Design review of a minibinder against a Nematostella Sushi domain-containing protein

The target is a Sushi domain-containing protein from Nematostella vectensis.

Target sequence: MACGVLASASKASPVPYKDVKCKQYPPPAHGQIVCERRDSSKDVHCRVSCNLYYDFEFLAAPDYICSDLDGKWSTQPAALTLPWPNCKIYTRGEPVP

Starting binder sequence: GSSLKTYRIWAVPSDVLRFRVFVIDRETDALVKALVVDLREYDPDVGLYDEVPVRINIGGRPVVVRLRPSEELNEEVPVPQ

In silico complex, binder last:
């Protein structure tokens, strides 16, 4: 009998956004959302980014977390704005916020 | 008594030379401050393989973190009280 338990998940497993259990807000305009599951966690971790020459309209969180347990979004660090911002054209001379 | 408090500094690139920087209380995981850093404001001639010292004021104390173009940083930093 062959046993296949030698495979170890040392890397995060991609999760297609359509499979995320929390409310599926639109991905950032002119950007993308990429989600993954880390090890055997019940949480899905999503990151947003903008296309080349774009940047976020307001401060985007570094980590958006969807809990499979309650179906709710949160951020890390906590209490940042939900959902994520859209992306707008960025120029080199724009003021720092 | 102790005179040091540890913060977590998480710098996430939004562009090659621009970062969202989050300062997080290590004990409580609460956001202390957030700012946008453009490496060109510190070194107008920054190259892709350079390391740029960036000064962040935390609780009235200057803290230096070293950022590289496009490279995420997430480190714990002790800061004198």
């Amino acid at each position: 009998m062959a046993c296949g338990v030698l495979a170890s998940a040392s890397k995060a497993s991609p999760v297609p956004y359509k499979d995320v259990k929390c409310k599926q807000y639109p991905p950032p305009a002119h950007g993308q959302i990429v989600c993954e599951r880390r090890d055997s966690s019940k949480d899905v971790h999503c990151r947003v980014s903008c296309n080349l020459y774009y940047d976020f309209e307001f401060l985007a969180a570094p980590d958006y977390i969807c809990s499979d347990l309650d179906g709710k979004w949160s951020t890390q660090p906590a209490a940042l704005t939900l959902p994520w911002p859209n992306c707008k054209i960025y120029t080199r001379g724009e003021p720092v916020p | 008594g102790s005179s040091l408090k540890t913060y977590r500094i998480w710098a996430v690139p939004s562009d090659v030379l621009r970062f969202r920087v989050f300062v997080i209380d290590r004990e409580t995981d609460a956001l202390v401050k957030a700012l946008v850093v453009d490496l060109r404001e510190y070194d107008p001639d920054v190259g892709l393989y350079d390391e740029v010292p960036v000064r962040i004021n935390i609780g009235g104390r200057p803290v230096v973190v070293r950022l590289r173009p496009s490279e995420e940083l997430n480190e714990e930093v002790p800061v004198p009280q």

All structures here are modeled, so read every effect on binding as a prediction and not a measurement.

Round 1 puts asparagine in place of binder Asp43, and predicted binding improves greatly. Neither residue holds a steady target contact from this loop. Elsewhere, binder Arg40 stops pressing against target Arg92, so relief of repulsion between positive charges may contribute indirectly. The edit is kept, and this design becomes the reference, the best so far, on which the next edits are made.

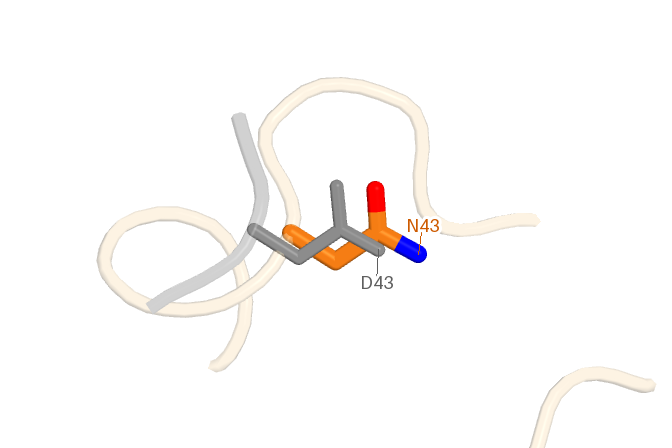
Asparagine (orange) in place of binder Asp43 (gray), with no target residue (blue in other close-ups) near enough to draw. Throughout, dashed lines are the polar contacts of just the one model drawn; a bond that most other predictions lack is treated as absent in the text.

Round 2 puts arginine in place of binder Glu72, which the calculations indicate strongly disfavors complex formation. The loop glutamate forms a salt bridge with target Arg47. Reversing its charge probably turns attraction into repulsion, although the variant cannot be placed reliably on the target.

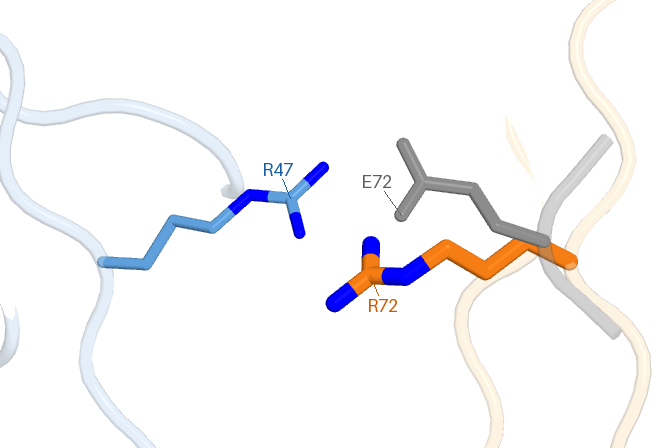
Arginine in place of binder Glu72, with target Arg47.

Round 3, with lysine in place of binder Glu72, probably gives a much worse binder. Lysine is also positive and cannot replace the salt bridge to target Arg47. The binding geometry is again uncertain, and the reference stands.

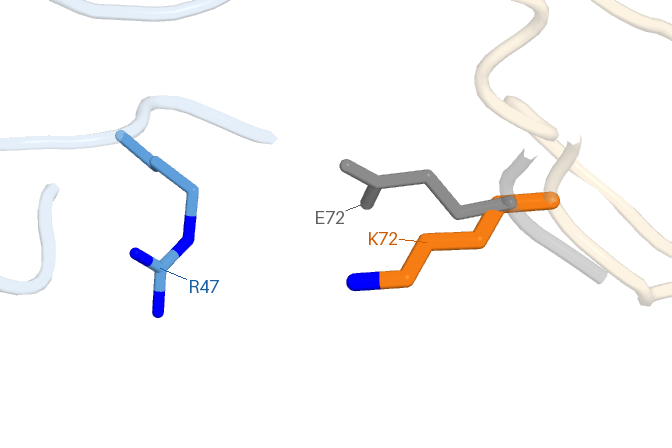
Lysine in place of binder Glu72, with target Arg47.

Round 4 tries isoleucine in place of binder Phe22: a much weaker binder by prediction. From the second strand, the phenylalanine rests against target Leu59 and Pro62. Isoleucine is hydrophobic too, but its smaller, branched shape may cover this patch poorly. No dependable pose emerges to confirm that.

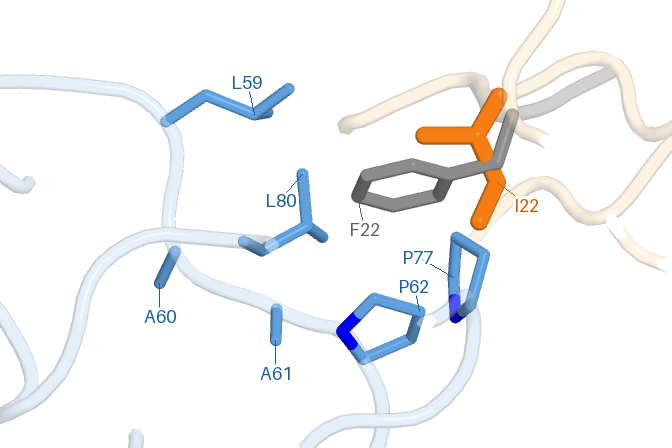
Isoleucine in place of binder Phe22, with target residues including Leu59, Pro62, Pro77 and Leu80.

With tryptophan in place of binder Glu72 in round 5, predicted binding suffers badly. The complex has no well-defined arrangement. A bulky neutral ring apparently cannot make up for the lost charge pairing with target Arg47.

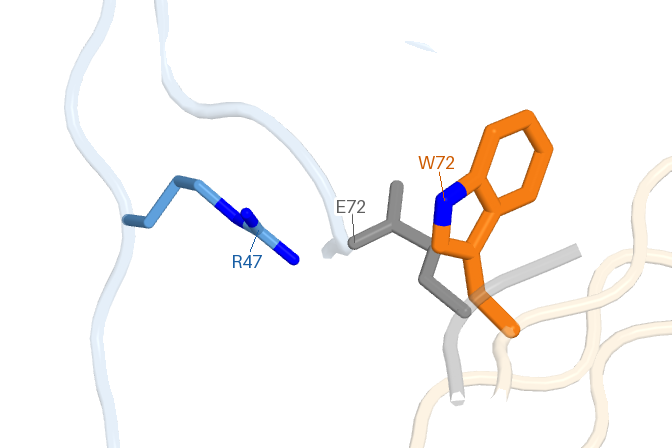
Tryptophan in place of binder Glu72, with target Arg47.

In round 6, the calculations indicate that glycine in place of binder Glu72 strongly disfavors the complex, whose geometry is again unresolved. Glycine may loosen the loop, but it adds neither bulk nor positive charge. The simplest explanation for all four replacements is loss of the salt bridge to target Arg47.

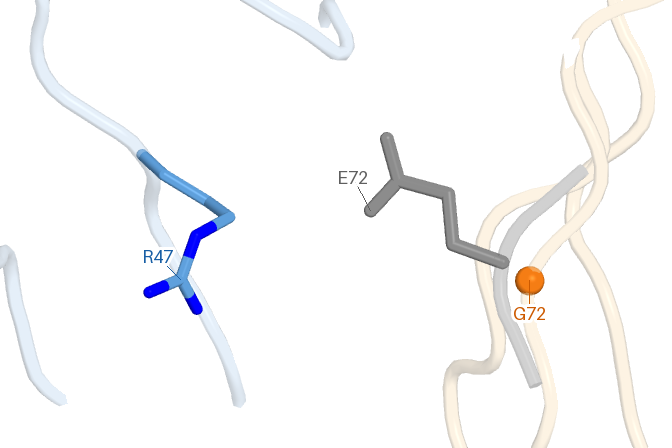
Glycine in place of binder Glu72, with target Arg47.

Round 7, with proline in place of binder Phe22, probably yields a far poorer binder. Its placement is unreliable, so new contacts cannot be read. Like isoleucine, proline removes the ring lying against target Leu59 and Pro62, and its missing backbone NH may also disrupt the strand.

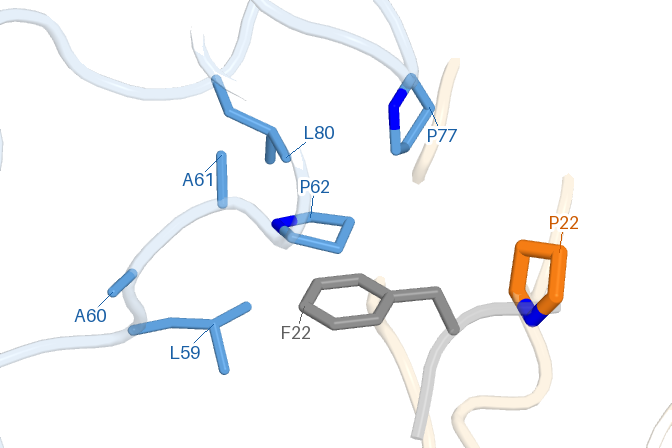
Proline in place of binder Phe22, overlaid on the earlier design's pose, with target residues including Leu59 and Pro62.

Round 8 tries methionine in place of binder Arg20: much weaker computed binding. This second-strand arginine lies along target Phe56 and Leu59 and hydrogen bonds to the backbone of target Ala60 and Ala61. Methionine keeps the packing and touches Ala60, but cannot donate those bonds, which is the likely cost. The binder shifts and its Ser14 reaches target Asp55 and Phe56, without making up the loss.

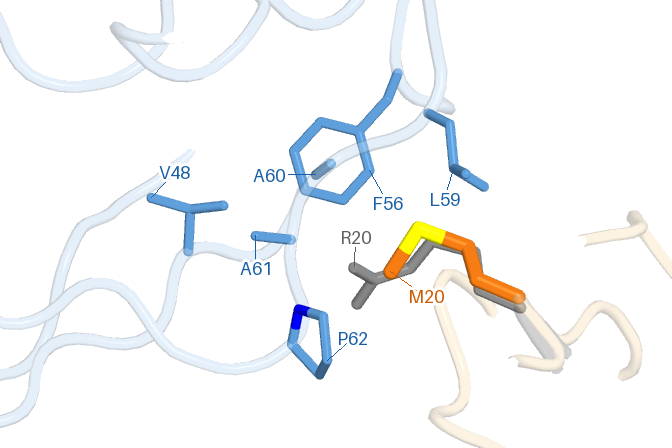
Methionine in place of binder Arg20, with target residues including Phe56, Leu59, Ala60 and Ala61.

With valine in place of binder Ile24 in round 9, predicted binding is about the same. Both side chains meet target Pro77 from the second strand, so the extra carbon of isoleucine seems dispensable. The reference retains Ile24.

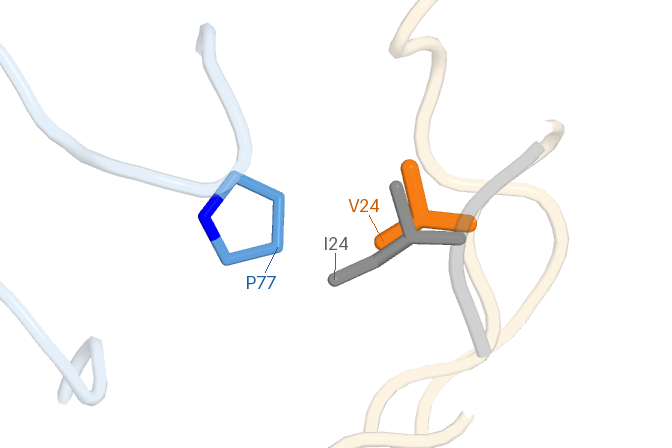
Valine in place of binder Ile24, with target Pro77.

In round 10, alanine in place of binder Arg8 is calculated to disfavor the complex strongly. The first-strand arginine only grazes target Gln76, and alanine makes no lasting contact. So small a change at the interface does not explain the result.

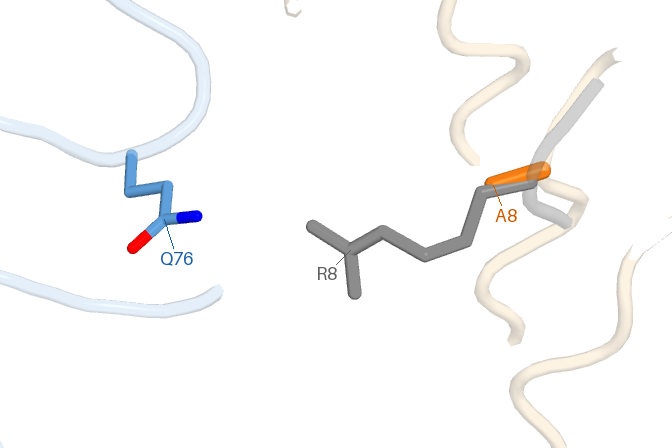
Alanine in place of binder Arg8, with target Gln76.

Round 11, with glutamine in place of binder Asp15, probably gives a much better binder. The loop aspartate just brushes target Pro95, whereas glutamine settles against target Asn51 and Leu52. Neighboring binder Val16 also gains contact with target Tyr53, Asp55 and Tyr90. A longer, uncharged side chain plausibly lets this loop sit closer to a surface carrying the acidic Asp55. Gln15 joins Asn43 in the new reference.

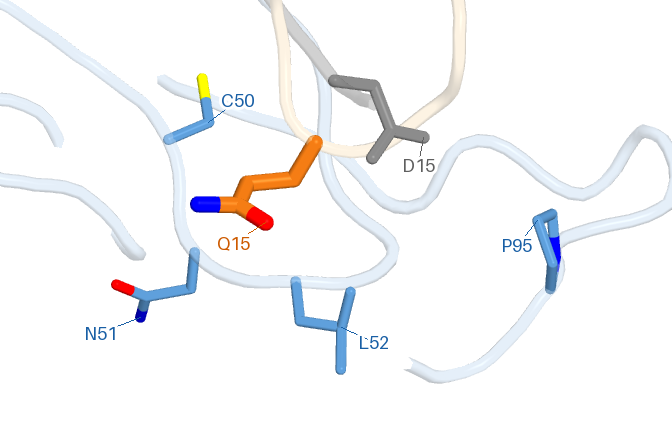
Glutamine in place of binder Asp15, with target Cys50, Asn51, Leu52 and Pro95.

Round 12 tries lysine in place of binder Arg18: a worse binder by prediction. Both second-strand residues form a salt bridge with target Asp55 and lean on target Tyr90. However, binder Gln15 trades its packing for a hydrogen bond to the backbone of target Tyr54, and binder Val16 leaves target Tyr53. Arginine's flat guanidinium group may support the loop's fit in a way that charge alone does not.

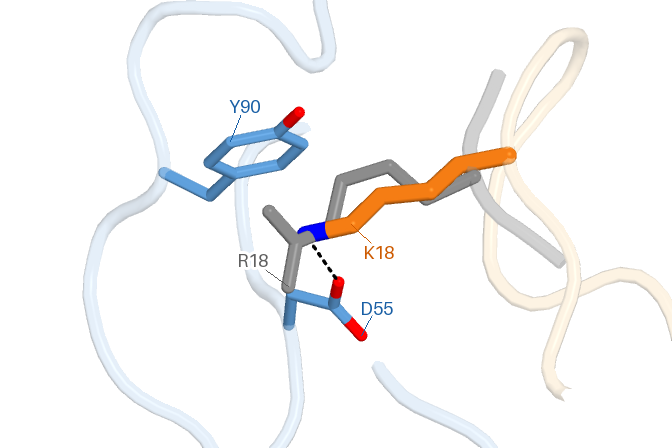
Lysine in place of binder Arg18, with target Asp55 and Tyr90.

With serine in place of binder Arg40 in round 13, predicted binding suffers greatly. The loop arginine only skims target Arg92, and serine has no steady partner. Binder Gln15 and Val16 lose their packing against target Asn51, Leu52 and Tyr53, while binder Ser14 and Gln15 gain hydrogen bonds to the target. That rearrangement may matter, since the direct contacts explain little.

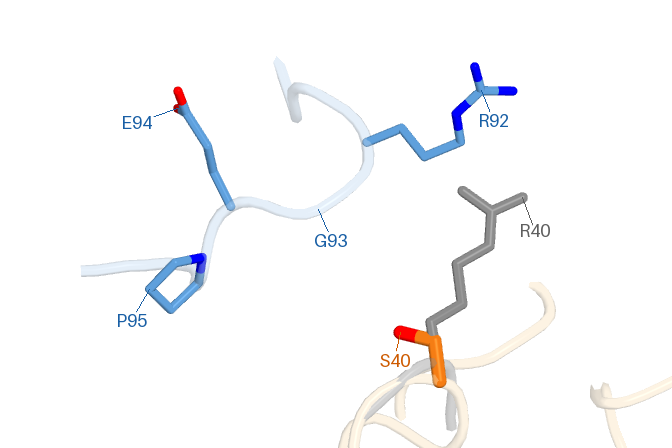
Serine in place of binder Arg40, with target Arg92, Gly93, Glu94 and Pro95.

In round 14, the calculations indicate that tyrosine in place of binder Arg20 strongly disfavors association. Tyrosine stays against target Phe56 and Leu59 and hydrogen bonds to target Asp55, while binder Gln15 leaves target Asn51. As with methionine, the bonds to the backbone of target Ala60 and Ala61 disappear, suggesting that they are the arginine's key contribution.

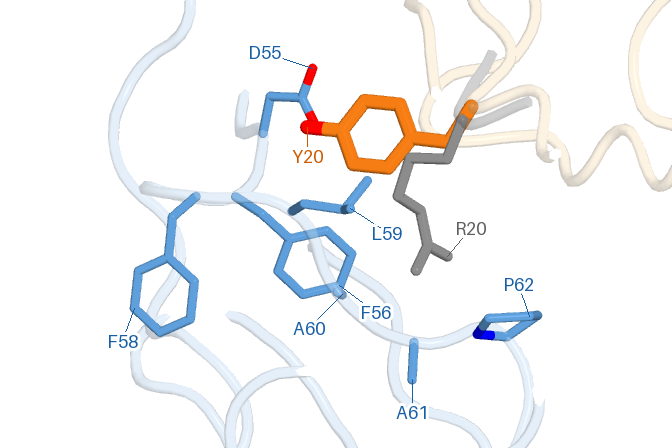
Tyrosine in place of binder Arg20, with target residues including Asp55, Phe56, Leu59, Ala60 and Ala61.

Round 15, with tryptophan in place of binder Arg18, probably produces a much weaker binder. The ring keeps contact with target Tyr90 but forfeits the salt bridge to target Asp55. The binder's Gln15 loop changes contacts as it does with lysine, and binder Ala34 meets target Leu59. Losing the charge may explain why tryptophan costs more than lysine.

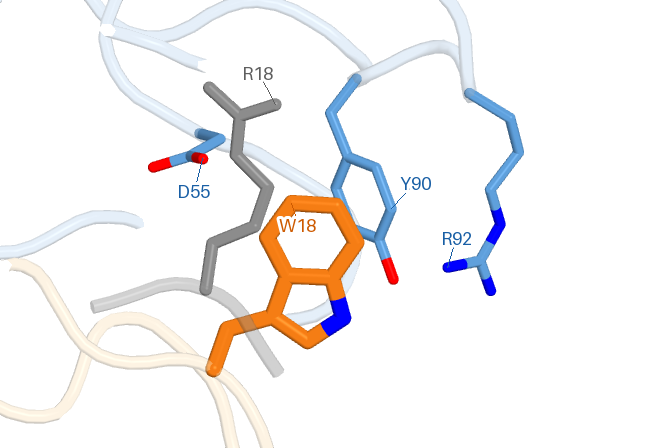
Tryptophan in place of binder Arg18, with target Asp55, Tyr90 and Arg92.

Round 16 tries glutamine in place of binder Glu41: essentially no change in predicted binding. This loop position loses its salt bridge to target Arg92 and finds no steady replacement, and binder Gln15 parts from target Asn51. Neither contact appears essential. The edit is not carried forward.

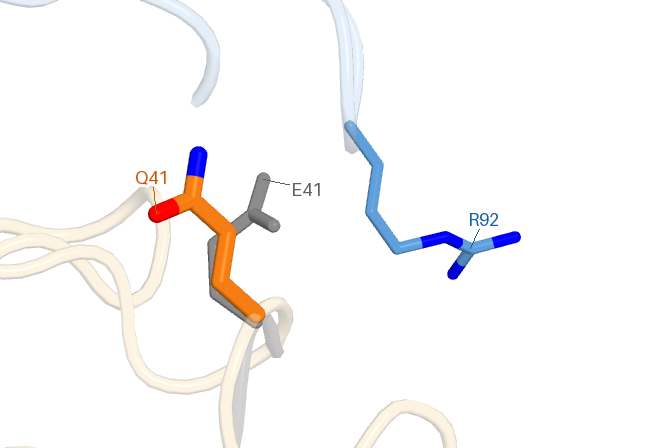
Glutamine in place of binder Glu41, with target Arg92.

With methionine in place of binder Arg8 in round 17, predicted binding suffers heavily. The faint contact with target Gln76 goes, as does binder packing against target Asn51, Leu52 and Tyr53, although binder Ser14 and Gln15 gain hydrogen bonds. Since both alanine and the longer methionine fare badly, the arginine's charged tip may play an indirect role that the contacts do not establish.

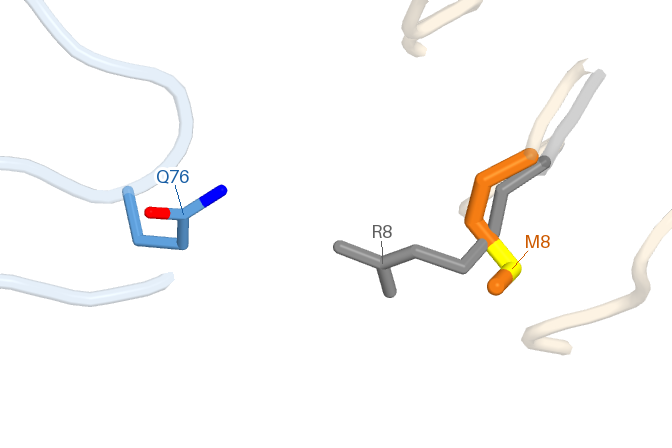
Methionine in place of binder Arg8, with target Gln76.

The best design overall is the reference from round 11, with asparagine in place of Asp43 and glutamine in place of Asp15. It is predicted to bind far better than the starting design, and its interface is modeled with confidence.

Final binder sequence: GSSLKTYRIWAVPSQVLRFRVFVIDRETDALVKALVVDLREYNPDVGLYDEVPVRINIGGRPVVVRLRPSEELNEEVPVPQ

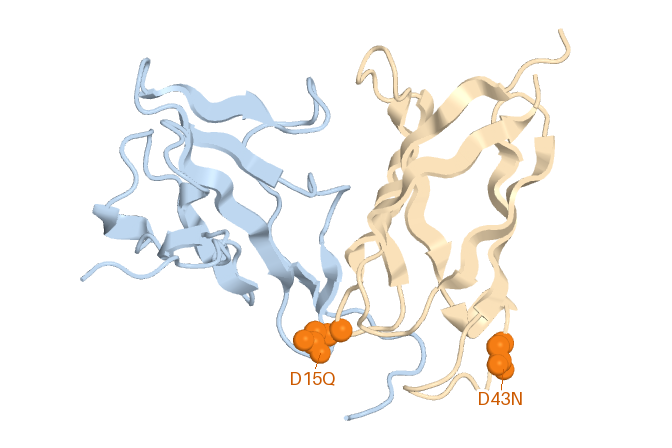
The final complex, with the target pale blue, the binder pale orange, and the changed side chains Gln15 and Asn43 as orange spheres.

Against this target, the predictions favor specific polar partners alongside a hydrophobic patch. The binder does best with glutamate at 72 for target Arg47, arginine at 18 for target Asp55 and Tyr90, and arginine at 20 for the backbone of target Ala60 and Ala61. The ring of binder Phe22 covers target Leu59, Pro62, Pro77 and Leu80 in the final model, and either isoleucine or valine serves at binder position 24. Binder Trp10, Val12 and Leu31 extend this packing, and binder Asp38 engages target Tyr90 and Arg92, but these positions are untested.

The predictions also favor neutral amides over aspartate at binder positions 15 and 43, and keeping binder Arg8 and Arg40 despite their scant direct contact. The charge at binder position 41 appears optional. They argue against removing the acid at 72, the ring at 22 or the arginines at 18 and 20, and against counting on new hydrogen bonds to offset lost packing around target Leu52 and Tyr53.